# Nanobody substitutions against a nucleoside diphosphate kinase regulator

The nanobody covers a surface of strands, short helical stretches and loops on the nucleoside diphosphate kinase regulator from Xanthomonadaceae. Leucine, valine, proline and tryptophan side chains lie there alongside charged ones.

Target sequence: MTTASGLPPSITVSSHDLARLEAMLEAPAISQTPAAIALSAELNRATEVPVDQMPAGIVMMHSRVECEDDGTGDKHVLTLVYPREANVDEGKVSVLAPVGTALLGLSIGQAINWDAPGGRKLKLRVTAVHNDQA

Starting nanobody: QVQLVESGGGLVQAGGSLRLSCAASGFTAKNYAMHWYRQAPGKEREWVAAINMGSGYTHYADSVKGRFTISRDNAKNTVYLQMNSLKPEDTAVYYCNVELLYGGLPLDYYWGQGTQVTVSS

Predicted starting complex, target first:
């Protein structure tokens, strides 16, 4: 058995979050943006599970995520939210922002690496995940 | 909604000068930085310069140091790029970018539509 090579591993998303994310991505103001197209592609490859079967410690929509910048040792608390709920000054990051898209589906102990504006390279490691669901 | 409006592009002869502006609106974040990027035909988008809008601290790509100056007007949420000693190699669409910060962490960023700069020999 051979699958398509070169594709990144899929994330796991609850059925509840997937339904809301897909509805959001259909909105005309959002649907053609590069961020929405990228998230749609990731969700099309996602493993969907019922919310009560989601593994513990997986970042979901509305998760409160404790994380650490591995380069500086600085600690942050972020909340993954839908775009209308975003508030950078409160650490509420939109799932359509690059950090938000990268956080969705991560487990405790995993890190994201990304290039930020100005040629900066960042590494942010998830240290705790707090979910309100089940 | 976040809007970034670039202006000041145009056609200029080599050795000349232009001043680009980018006015930002539609966000309330207390901490942000503004960047200029450029993209020549057939090439990848290239970072040019940045300014932290709070501290005023600036950074430049090596290719433009000594020729370009980034500056700010916080009252207008506007950044400027003074481009001197222009070369044909500076020909590109110049894009403004705003980077929203939470404790120094870049949580979000937005792009302007771009303004064309053409430097003739």
């Amino acid at each position: 058995m051979t699958t398509a090579s070169g594709l990144p591993p899929s994330i796991t998303v609850s059925s509840h979050d997937l339904a809301r994310l897909e509805a959001m991505l259909e909105a005309p103001a959002i649907s053609q943006t590069p961020a929405a197209i990228a998230l749609s592609a990731e969700l099309n490859r996602a493993t969907e599970v019922p919310v009560d079967q989601m593994p513990a410690g997986i970042v979901m929509m509305h998760s409160r995520v404790e994380c650490e910048d591995d380069g500086t040792g600085d600690k942050h608390v972020l909340t993954l939210v839908y775009p209308r709920e975003a508030n950078v000054d409160e650490g509420k990051v939109s799932v359509l922002a690059p950090v938000g898209t990268a956080l969705l589906g991560l487990s405790i102990g995993q890190a994201i690496n990304w290039d930020a504006p100005g040629g900066r390279k960042l590494k942010l490691r998830v240290t705790a995940v707090h979910n309100d669901q089940a | 909604q976040v809007q970034l409006v670039e202006s000041g592009g145009g056609l200029v002869q080599a050795g000349g000068s232009l001043r680009l502006s980018c006015a930002a609106s539609g966000f309330t974040a207390k901490n942000y930085a503004m960047h200029w990027y450029r993209q020549a035909p057939g090439k990848e988008r290239e970072w040019v310069a940045a300014i932290n809008m709070g501290s005023g601290y600036t950074h430049y790509a090596d290719s433009v140091k000594g020729r370009f100056t980034i500056s700010r007007d916080n009252a207008k949420n506007t950044v400027y790029l003074q481009m001197n000693s222009l070369k044909p190699e500076d020909t590109a669409v110049y894009y403004c970018n705003v980077e929203l910060l939470y404790g120094g962490l870049p949580l979000d960023y937005y792009w302007g539509q771009g303004t064309q700069v053409t430097v003739s020999s």

Numbering is sequential along each chain and follows no antibody scheme. All structures and changes in binding are computed, not measured in the lab.

1. What do Y102D and L107Y, in the binder's CDR3 loop, do to predicted affinity? They lower it sharply, so the starting design remains the incumbent. Binder Y102 lies against target L78 and V88 through G91, while L107 meets target L78, V88, G91 and V93. The variant cannot be placed reliably; adding charge and bulk at this largely nonpolar patch may be the cause.

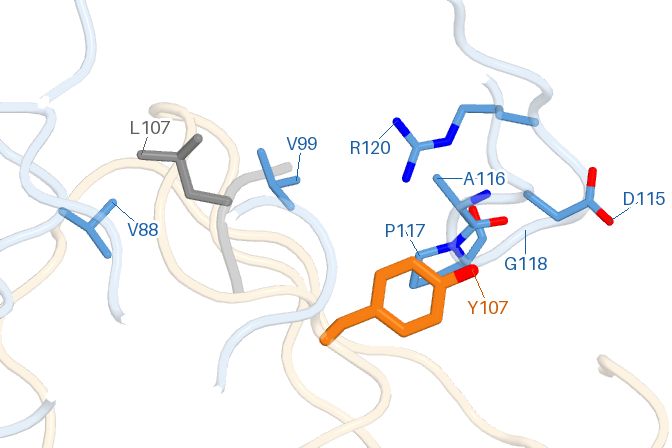
Binder L107Y is laid onto the earlier pose near target V88, V99 and P117, with the old side chain gray, the new one orange and target residues blue. Each close-up shows one of several predicted models, with close polar atoms joined by dashes; a bond that most other predictions lack is treated as absent in the text.

2. Before E99Y and Y109W go on the order sheet, are they expected to hurt binding? Yes, predicted binding suffers. Binder position 99 trades a salt bridge with target R120 for a hydrogen bond to the target's P117 backbone, and W109 additionally reaches target W114 through A116. Binder H35 and W47 lose their contacts, however, suggesting that the larger rings disturb the surrounding fit.

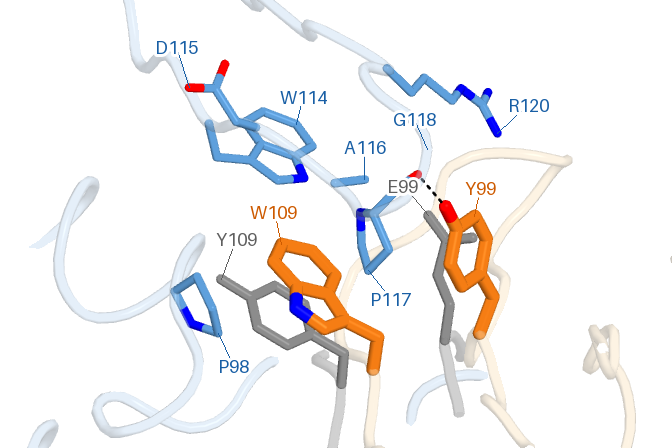
Binder E99Y and Y109W appear with target W114, P117 and R120.

3. Are Y102I and L107I neutral as far as binding goes? No, they are predicted to be detrimental. The smaller binder I102 no longer reaches target D89 and E90, while position 107 exchanges target L78 and G91 for V99. Losing the tyrosine's broad ring plausibly matters, although its effect is not isolated.

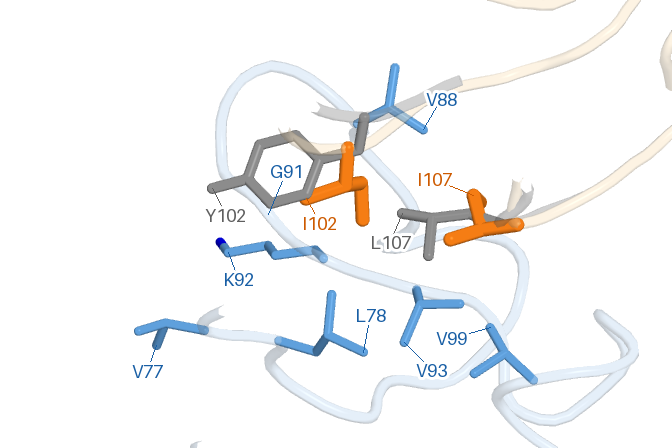
Binder Y102I and L107I are shown beside target L78, V88 and V93.

4. Do E99L and L109's precursor substitution, Y109L, reduce the binder's hold on the target? No, the modelled hold becomes firmer, and this variant is the new incumbent. The salt bridge disappears, but binder L99 rests against target W114, P117 and R120, and L109 against target W114 and P117. The leucines probably suit the nonpolar tryptophan and proline rings, though neither can take sole credit.

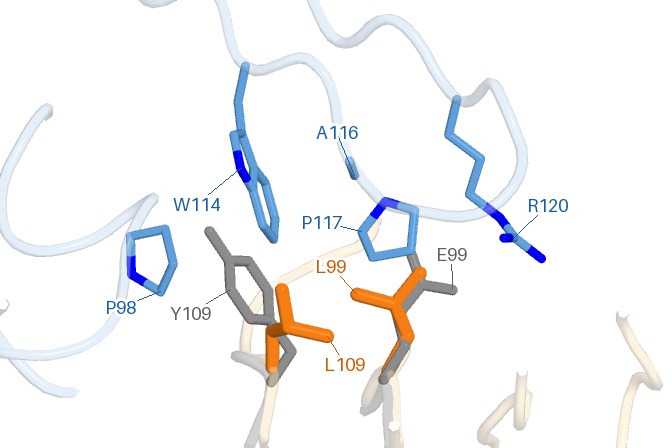
Binder E99L and Y109L are drawn with target W114, P117 and R120.

5. What happens to predicted affinity with N31H and L100Y? It falls steeply. In the incumbent, binder N31, in CDR1, only grazes target D89, and L100 sits against target V88. The variant has no dependable pose, so crowding by the tyrosine is only a possibility.

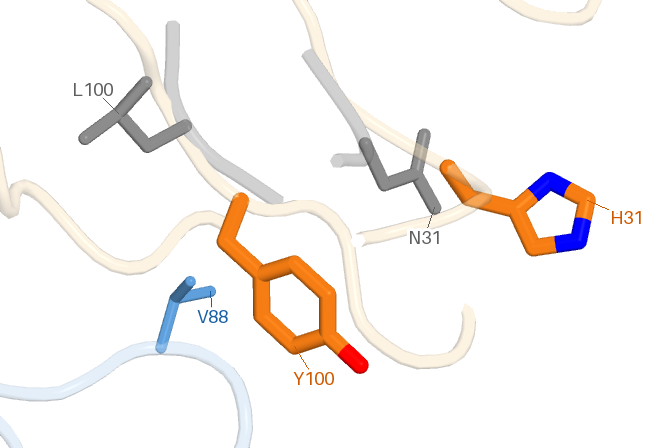
Binder N31H and L100Y appear with target V88.

6. Would L101Q and D108Y hurt binding? Yes, predicted binding suffers greatly. Beforehand, binder L101 brushes target V88 and D108 lies against target A97. One substitution adds polarity and the other swaps a small acid for a large ring, but without a trustworthy pose the contacts cannot explain the loss.

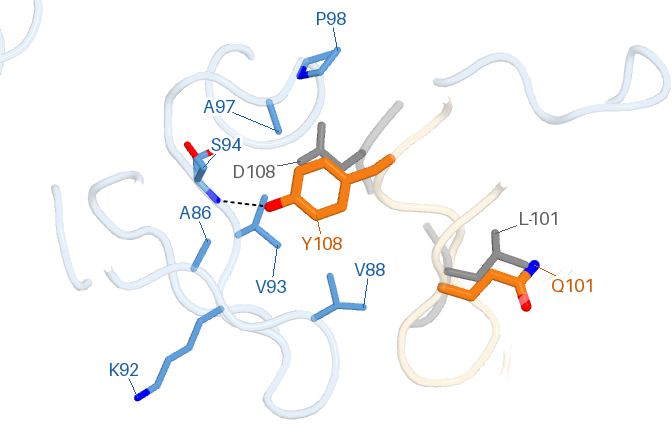
Binder L101Q and D108Y are shown near target V88, A97 and P98.

7. Is the pair L100V and L101W neutral for binding? No, it is strongly detrimental in the prediction. Both original binder leucines face target V88, L101 only marginally. Valine may fall short of it, or tryptophan may distort the loop; the variant's placement is too uncertain to tell.

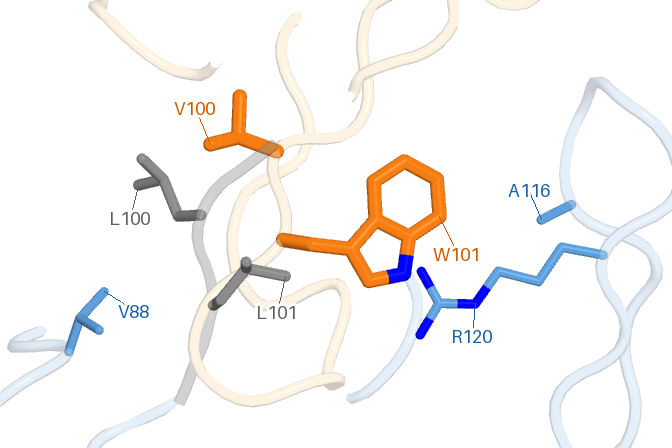
Binder L100V and L101W are drawn with target V88, A116 and R120.

8. Do N97Y and L100V loosen the binder's hold? Yes, the computed hold is much reduced, and no reliable pose emerges. In the incumbent, binder N97 touches target P117 and L100 touches target V88. Every variant replacing L100 fares badly, hinting that leucine fits there, but each carries a second substitution.

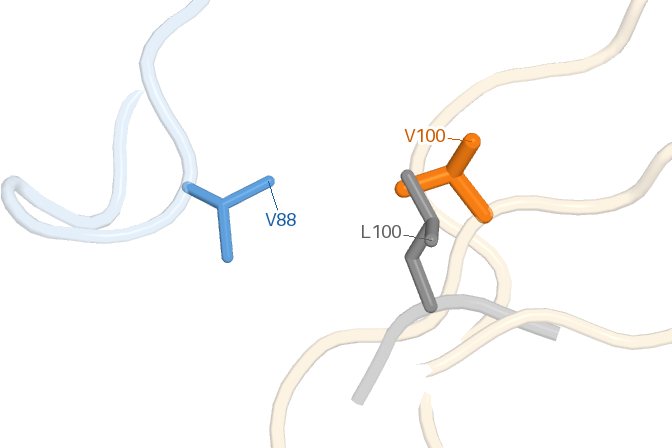
Binder L100V appears beside target V88.

9. What do L105N and P106V do to affinity? They lower predicted affinity greatly, leaving the pose unresolved. In the incumbent, binder L105 nestles among target H76, L78, L122 and L124, and P106 meets target W114, A116 and R120. A polar amide probably suits those leucines poorly, and removing proline may relax the loop's shape.

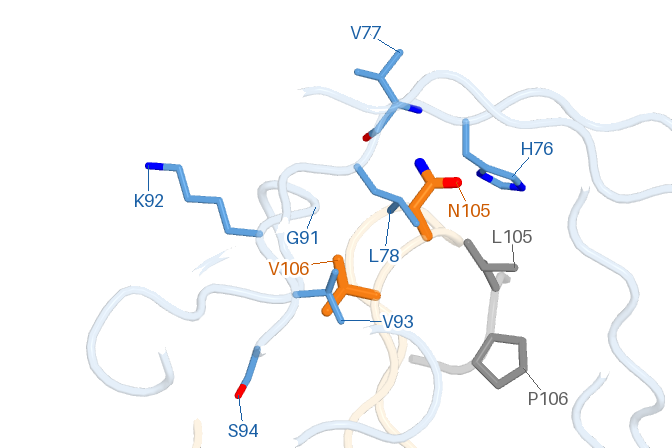
Binder L105N and P106V are laid onto the earlier pose near target H76, L78 and V93.

10. Before ordering D108E and L109E, should we expect weaker binding? Yes, predicted binding suffers. Binder E108 still touches target A97, but E109 keeps only target P117, losing W114. The pose shifts, with CDR1 gaining contacts at target N87 and V88 while binder L99 also leaves the tryptophan. Charge seems a poor match for those nonpolar rings.

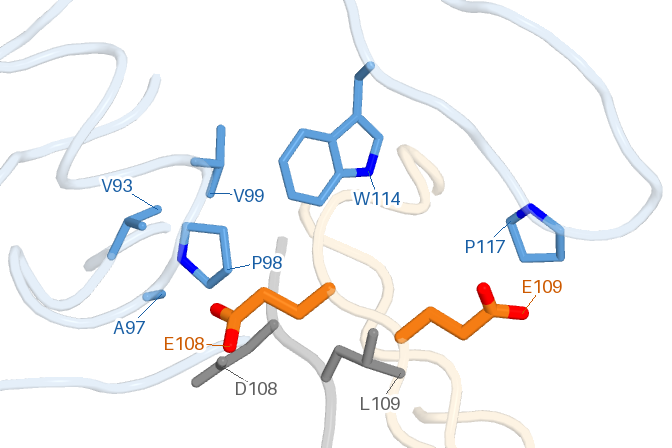
Binder D108E and L109E are shown with target A97, W114 and P117.

11. Are G103R and L107I neutral for binding? No, they are predicted to be beneficial, and both join E99L and Y109L in the incumbent. Binder position 103 only skims target H76, before and after. Binder I107 keeps the leucine's contacts with target L78, V93 and V99 and adds V88. Its branching may fit this hydrophobic patch better, though the arginine could also contribute.

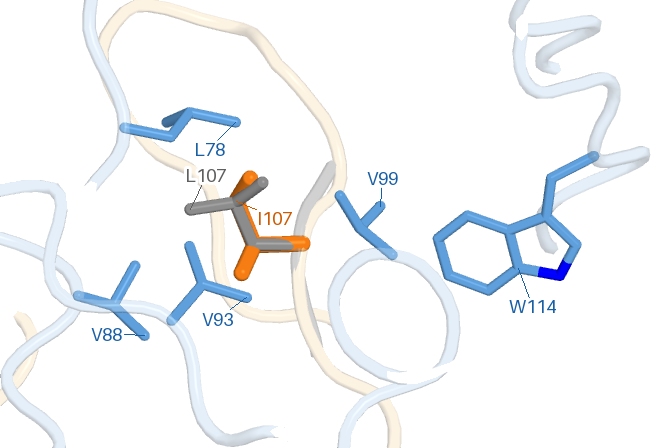
Binder L107I is drawn among target L78, V88, V93 and V99.

12. Do N31S and S55D reduce how well the binder holds on? No, the predicted hold is about the same, and the incumbent stays. Binder position 31 loses its faint touch on target D89, and I107 loses target V99. Binder position 55, in CDR2, has no lasting contact either way, which may explain the tolerance.

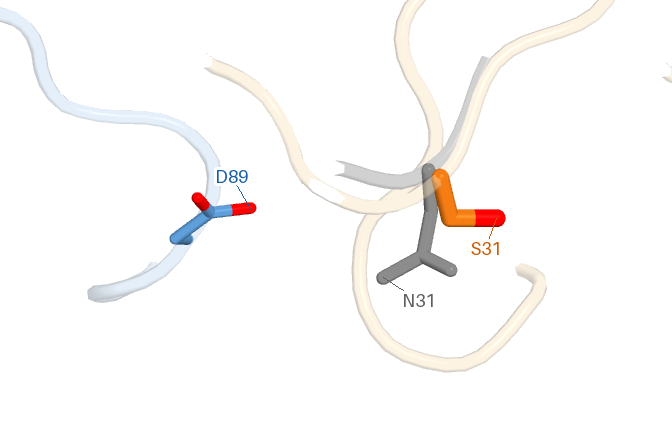
Binder N31S appears with target D89.

13. What do N97Q and Y102W do to predicted affinity? They lower it drastically, and the variant finds no convincing placement. Binder N97 adjoins target P117 in the incumbent, while Y102 spans target L78 and V88 through G91. Both substitutions keep similar chemistry but add size, so space may be tight at either site.

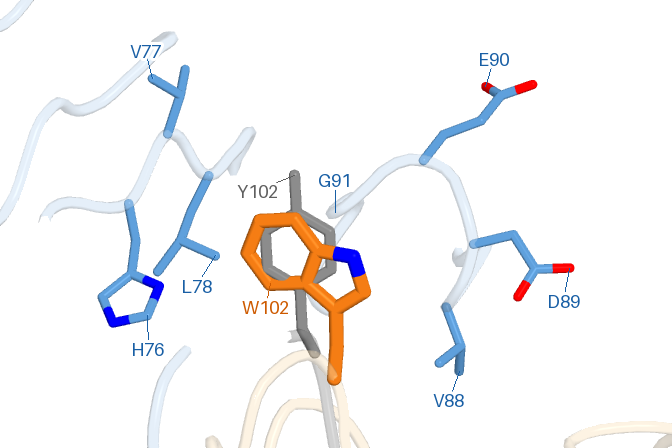
Binder Y102W is shown with target L78, V88, D89 and E90.

14. Would A29L and N31M harm binding? Yes, computed binding suffers severely. Both original binder residues make only glancing contact with target D89, and the variant's pose is uncertain. Such slight contacts do not explain so large a loss.

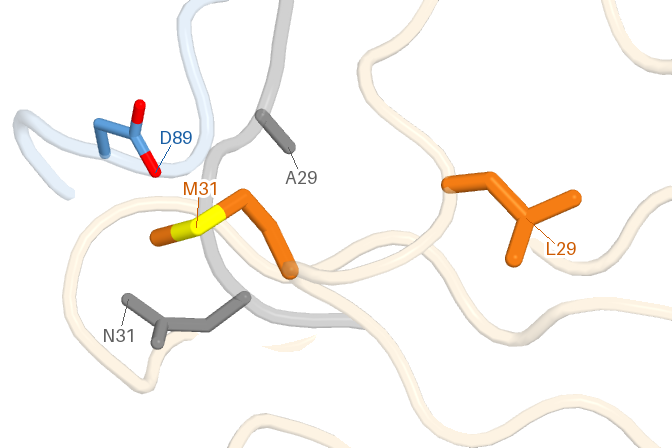
Binder A29L and N31M are laid onto the earlier pose beside target D89.

15. Is combining A29D with N97P neutral for binding? No, it is predicted to be highly detrimental. Binder position 29 no longer grazes target D89, and position 97 leaves target P117. Hydrogen bonds from binder K30 to target D89 and from binder Y37 to target G118 also vanish. Repulsion between aspartates, or proline distorting the base of CDR3, could be responsible.

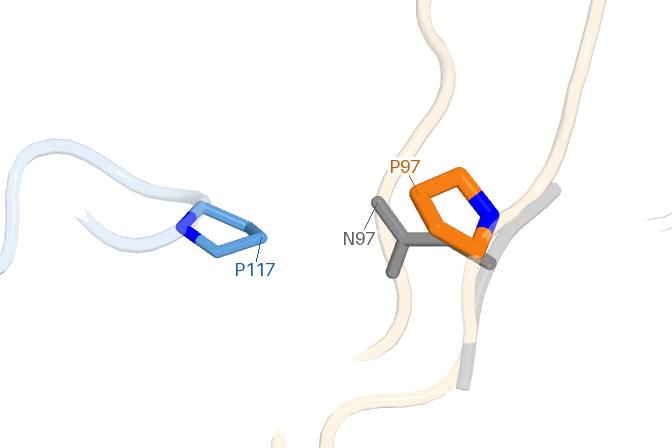
Binder N97P is drawn beside target P117.

The best design overall is the incumbent from round 11, carrying E99L, G103R, L107I and Y109L. It is predicted to bind better than the start, with moderate confidence in its modelled interface.

Final nanobody: QVQLVESGGGLVQAGGSLRLSCAASGFTAKNYAMHWYRQAPGKEREWVAAINMGSGYTHYADSVKGRFTISRDNAKNTVYLQMNSLKPEDTAVYYCNVLLLYRGLPIDLYWGQGTQVTVSS

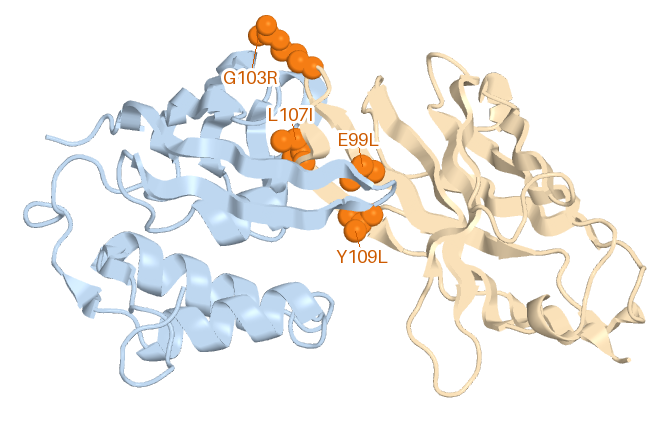
The whole final complex shows the target in pale blue and the binder in pale orange, with side chains that differ from the start as orange spheres.

The predictions favor a largely hydrophobic CDR3 with mostly medium-sized side chains. Binder leucines at 99 and 109 cover target W114 and P117, while binder L100, Y102 and I107 gather around target V88. Binder L105 meets the target's leucine cluster, with P106 against target W114. Polar support comes from binder K30's backbone and Y37, and binder N97 and D108 appear worth keeping.

The predictions disfavor paired large aromatics at binder 99 and 109, glutamates at 108 and 109, and variants that replace binder A29, N97, L100, Y102 or the L105 and P106 pair. Because every round changes two residues, these preferences are firmer for combinations than for any single position.